# A minibinder for bacterial redox-active disulfide protein 2

Target sequence: MSLFNHGKKKEETSSRCCGNCDATGMAKAEHEKTEGARIKILGSGCAKCNQLEAATKAALEQLGMDTAIDHITDFSQIAAYGVMSTPALVVDGKVVSYGKVLRTEEVLKILQRVR

Starting binder sequence: SALMRFLREYIEGSIHEKRRVLRRLFRYVKEEAPSERERRRARRLFMIMVRFYKPMAREEGVSVAEAERMERDMNN

Co-folded model of the target and the binder:
Amino acid sequence: MSLFNHGKKKEETSSRCCGNCDATGMAKAEHEKTEGARIKILGSGCAKCNQLEAATKAALEQLGMDTAIDHITDFSQIAAYGVMSTPALVVDGKVVSYGKVLRTEEVLKILQRVR
Amino acid sequence: SALMRFLREYIEGSIHEKRRVLRRLFRYVKEEAPSERERRRARRLFMIMVRFYKPMAREEGVSVAEAERMERDMNN
Repeated sequence: MSLFNHGKKKEETSSRCCGNCDATGMAKAEHEKTEGARIKILGSGCAKCNQLEAATKAALEQLGMDTAIDHITDFSQIAAYGVMSTPALVVDGKVVSYGKVLRTEEVLKILQRVR
Repeated sequence: SALMRFLREYIEGSIHEKRRVLRRLFRYVKEEAPSERERRRARRLFMIMVRFYKPMAREEGVSVAEAERMERDMNN
């Protein structure tokens, strides 16, 4: 349940809340498409965020996966994920952890499940 | 806006910083909100924050007694 989407009762089961959202494309939306990595870390760039990034990169390297990570520091983007604590780890658009720094082993388990 | 700043500080803060945000937002609702509309919005935000705060605080071994007192006061 997302706090920012609480204008109506429940979010729909589809990936988008409405089909009539016109994709006239703000430059911001196009920018995210062209720069999107599969793995994102949400947070202001503090020491905990850097630790999570390091653990995540180590896990990606061990699995032979692309080590690209987008570090999202813009508050409006972070809030749009519905996260109430940072750092947070996002894999393929889904928040898989928040408010803690995962160890490399924990990230490995998550990544193996979503491969 | 003031409420967005409270929310940002809360989301980005440690458990101890989150508790401080709760205290400041509580005072804002009681003493500082510039209108009844803003007070109602601030109160709603406070109740959401307390709801998420209590389980996080318990997980870290931090007492929730102060948060619970503020919550009870806010419900009066």

Every structure here, and the effect of every substitution, is inferred from computational prediction rather than measured.

## Helix 1 and the target loop around T86

The first candidate, I11G, is predicted to bind worse than the starting design. In the binder's first helix, I11 rests against target F75 and M84, while its backbone hydrogen-bonds to that of target T86. Glycine removes the side chain and tends to loosen helices, either of which could explain why the model finds no reliable placement for this binder.

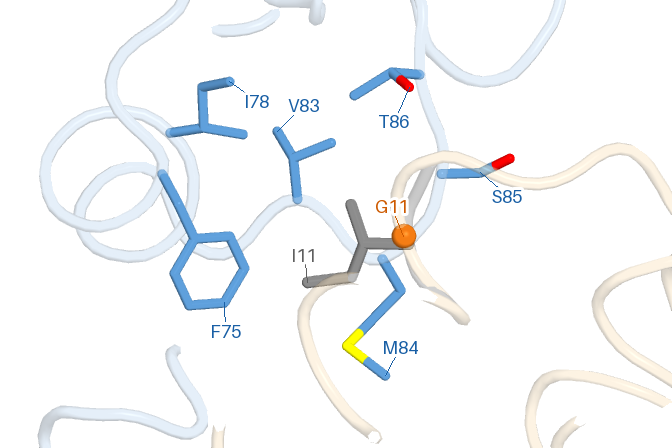
I11G overlaid on the earlier pose, with the old side chain in gray, the new residue in orange and target residues, including F75, M84 and T86, in blue. Here and below, any dashes link polar atoms that lie close in one sampled model; the text goes by what most predictions agree on, which may be fewer bonds.

I11V is predicted to bind far better. Valine keeps isoleucine's contacts and backbone hydrogen bond, and also meets target S85. Both residues branch at the beta carbon, but valine is one carbon smaller, which may let the helix settle more snugly against the loop. This candidate becomes the incumbent, the design on which further substitutions are made and judged.

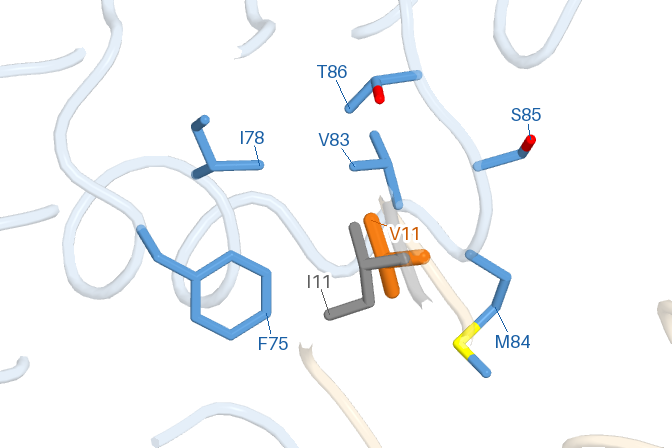
I11V among target F75, I78, V83, M84, S85 and T86.

With E12K, predicted binding is far worse. The binder's E12 only grazes target F75 and T86, yet reversing its charge leaves the complex without a dependable pose. Such light contacts do not explain the loss, though electrostatics may contribute.

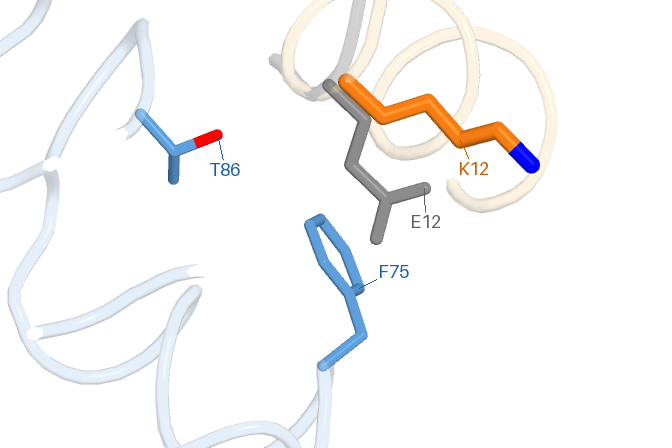
E12K superimposed on the earlier pose, beside target F75 and T86.

## Side chains around target F75 and M84

The M4K candidate is predicted to bind much worse. M4, early in binder helix 1, lies against target F75, whereas lysine finds no lasting contact. Methionine's flexible, nonpolar chain probably suits the aromatic ring better than a chain ending in a charge. Gains elsewhere do not compensate: binder E12 and K18 hydrogen-bond to target S44 and the M84 backbone, respectively, and binder F52 meets target G82.

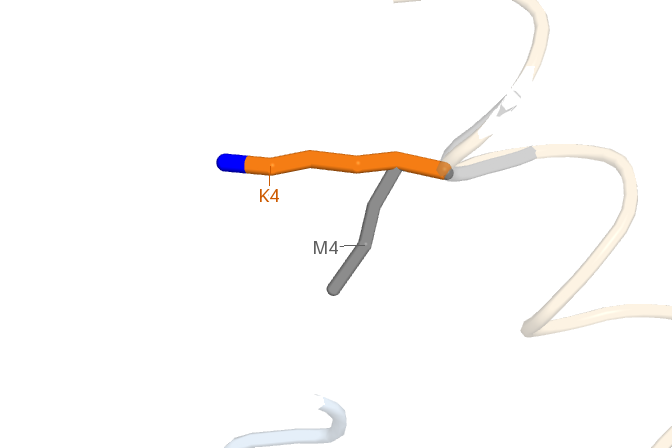
M4K with the old binder overlaid on the new pose and no target residue near enough to draw.

M49Y, in binder helix 3, also makes predicted binding far worse. Methionine only brushes target M84, while tyrosine presses against it, so the contacts alone do not account for the result. The rigid ring may be hard to accommodate; more contact need not mean a better fit.

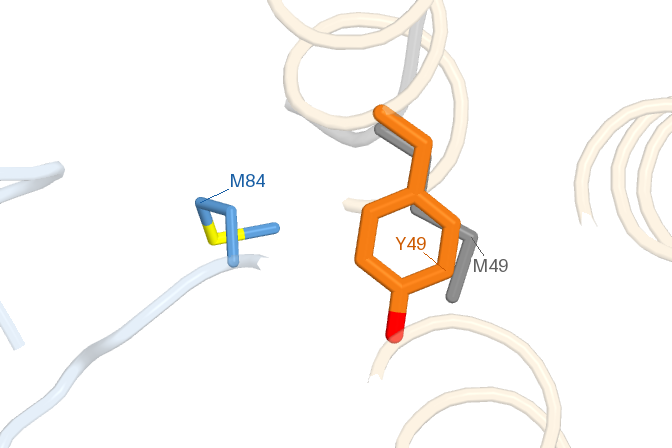
M49Y next to target M84.

Back in helix 1, R8V is predicted to bind far worse. Both arginine and valine touch target F75, but the binder shifts, and its K18 gains a hydrogen bond to the target's M84 backbone. Arginine's long chain and flat, charged tip can lie along an aromatic ring, which valine probably cannot imitate.

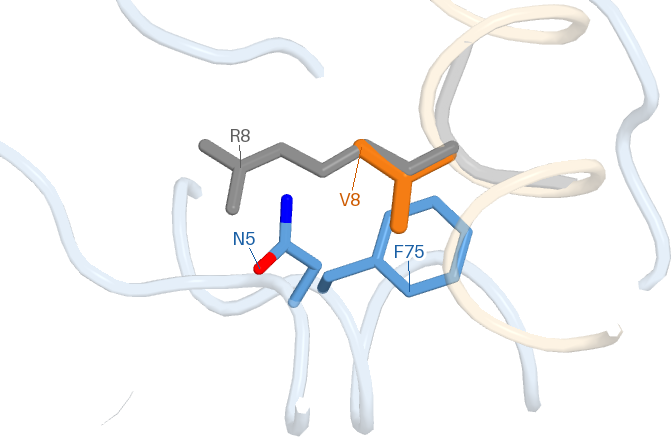
R8V near target N5 and F75, with the old binder superimposed on the new pose.

For V11L, the prediction is much worse binding. Leucine retains target F75 and M84 and adds backbone hydrogen bonding to T86, while binder E12 bonds to target S44. However, the contact with target S85 disappears. This suggests that a compact shape matters more here than extra hydrogen bonds.

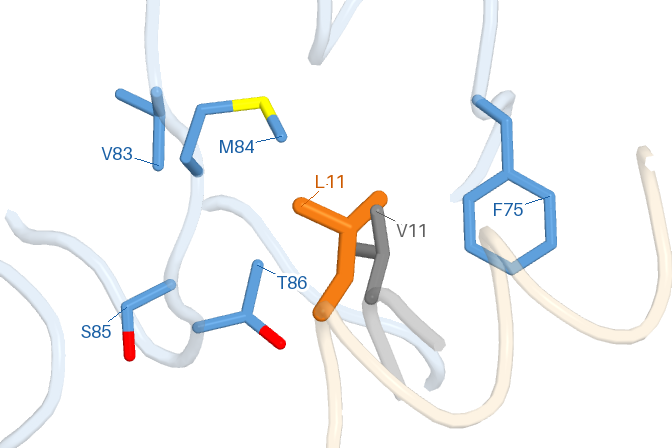
V11L against target F75, V83, M84, S85 and T86.

M4V yields a candidate predicted to bind far worse. Like lysine, valine loses steady contact with target F75, and the same hydrogen bonds from binder E12 and K18 appear without rescuing it. Being nonpolar is apparently insufficient at position 4, where methionine's reach seems to matter too.

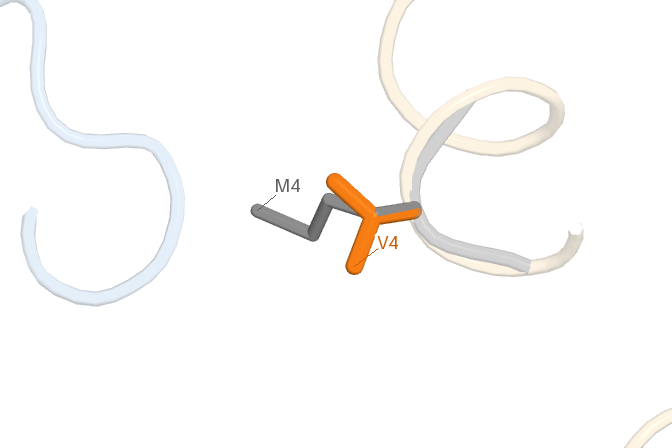
M4V with the old binder placed on the new pose and no target residue within drawing range.

Predicted binding is far worse with L7V. In the incumbent, L7 of helix 1 sits against target F75; with valine, the model cannot place the binder with confidence. The shorter side chain may fall short of the ring, and valine is also less comfortable in a helix.

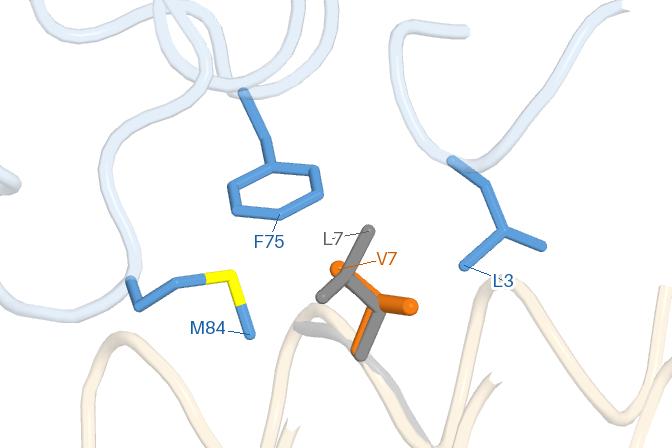
L7V overlaid on the earlier pose, with target L3, F75 and M84.

R8S is likewise predicted to bind much worse. Where arginine leans on target F75, small, polar serine offers little surface, a plausible reason why no convincing pose emerges.

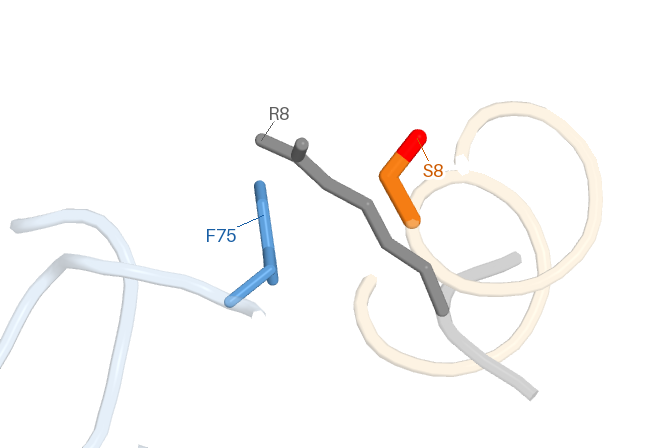
R8S beside target F75.

The next candidate, R8L, is predicted to bind far worse as well. Leucine only skims target F75, the binder moves, and its M4 loses the ring too. A sizeable hydrophobic group therefore does not replace arginine, which may help position its neighbours on the helix.

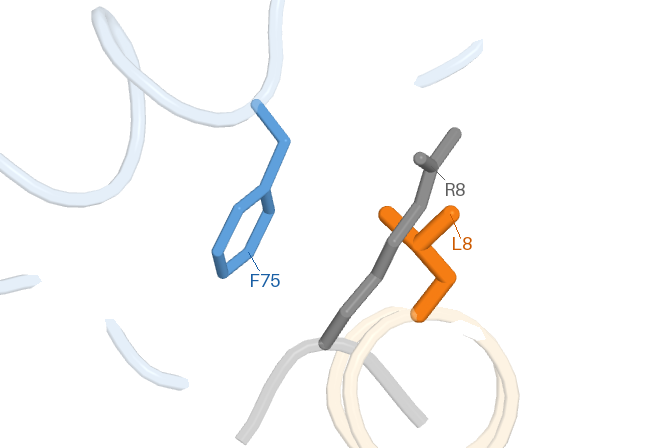
R8L and target F75.

## Helices 1 and 3 across the target surface

I48Q, in binder helix 3, is predicted to bind better. Glutamine lies against target M84 just as isoleucine does. Elsewhere, binder V11 gains further backbone hydrogen bonding to target T86, and binder K18 bonds to the target's M84 backbone. Similar bonds appear in losing candidates, so they are an incomplete explanation; perhaps this spot also suits a polar tip on a nonpolar stem. The incumbent is now I11V+I48Q.

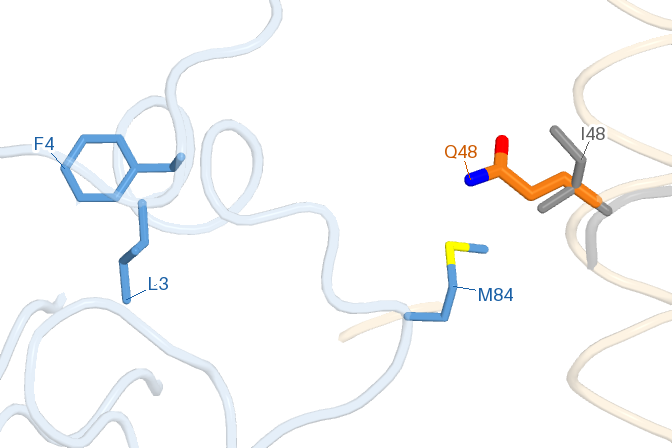
I48Q with target L3, F4 and M84.

With L7Y, the design is predicted to bind better again. In this incumbent, leucine touches target F75 and M84. Tyrosine keeps F75, exchanges M84 for I78 and A79 in the target's helix, and hydrogen-bonds to the backbone of target V83. A broad ring ending in a hydroxyl seems well suited to a nonpolar patch bordered by polar backbone. The pose adjusts, and binder E12 now rests on target F75 and bonds to S44. L7Y is carried forward.

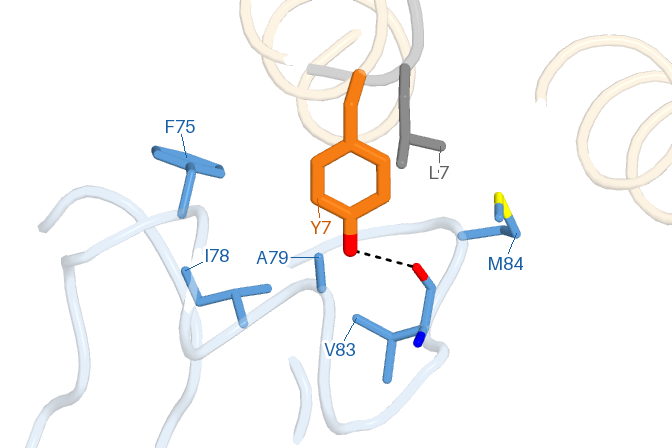
L7Y among target F75, I78, A79, V83 and M84.

On this new incumbent, R8N is predicted to bind far worse. Asparagine still meets target F75, but the binder shifts and its V11 loses target S85. Valine, serine, leucine and asparagine all lack arginine's length and positive charge, so these candidates cannot tell us which property matters more.

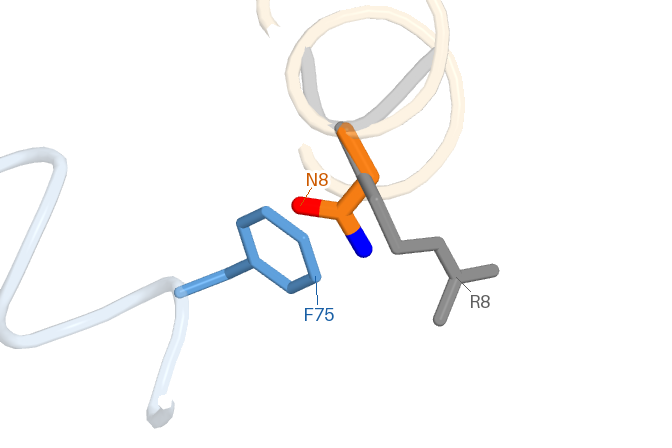
R8N beside target F75, with the old binder overlaid on the new pose.

V11L, now tested alongside L7Y+I48Q, is again predicted to bind much worse. Leucine touches the same target residues as valine, S85 included, but the backbone hydrogen bonding to T86 is gone. As the pose changes, binder Y7 leaves target F75, binder E12 loses its bond to target S44, and binder K18 its bond to the target's M84 backbone. Binder L3 and Y7 instead reach target T24 and A23, respectively. Different contacts suffer in the two V11L candidates, suggesting that the shared problem is leucine's bulk or shape.

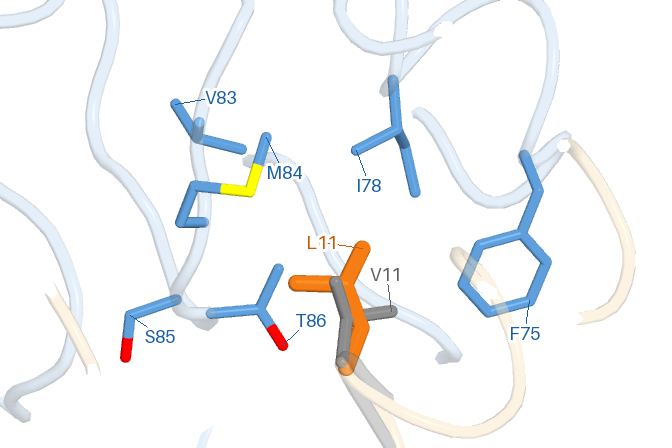
V11L near target F75, M84, S85 and T86, with the old binder superimposed on the new pose.

F52M, in binder helix 3, gives worse predicted binding. Phenylalanine spans target M84, S85 and the strand residue Y98, whereas methionine keeps M84 and Y98 but misses S85. The flat ring probably covers this surface more fully than a narrow, flexible chain.

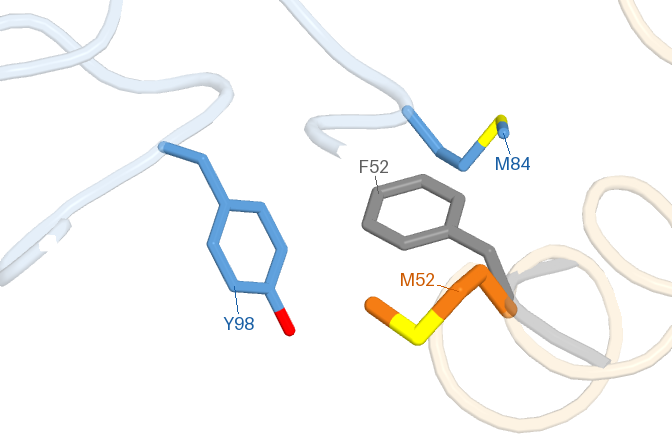
F52M by target M84 and Y98, with the old binder placed on the new pose.

## The whole interface

The best design is L7Y+I11V+I48Q, which has a confidently modelled interface and is predicted to bind far better than the start.

Its sequence: SALMRFYREYVEGSIHEKRRVLRRLFRYVKEEAPSERERRRARRLFMQMVRFYKPMAREEGVSVAEAERMERDMNN

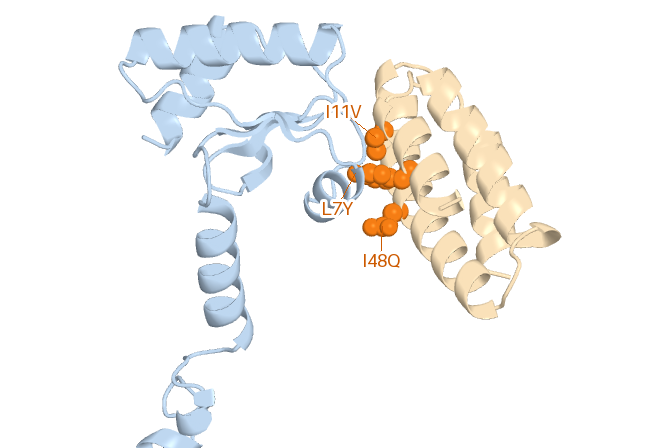
The final complex, with the target in pale blue, the binder in pale orange and the substituted side chains as orange spheres.

The predictions favor a binder that surrounds target F75 and M84 while hydrogen-bonding to the loop from V83 to T86. On binder helix 1, that means long, nonpolar methionine at position 4, tyrosine's ring and hydroxyl at 7, arginine at 8, and compact valine at 11, whose backbone pairs with target T86. Glutamate at 12 supplies a bond to target S44. On helix 3, glutamine is preferred to isoleucine at 48, flexible methionine to tyrosine at 49, and aromatic phenylalanine to methionine at 52. Binder Y10 and K18 also engage the loop, but neither is varied.

The predictions disfavor shortening the binder side chains at 4, 7 and 8, placing lysine at 4 or 12, and either removing the side chain at 11 or enlarging it to leucine.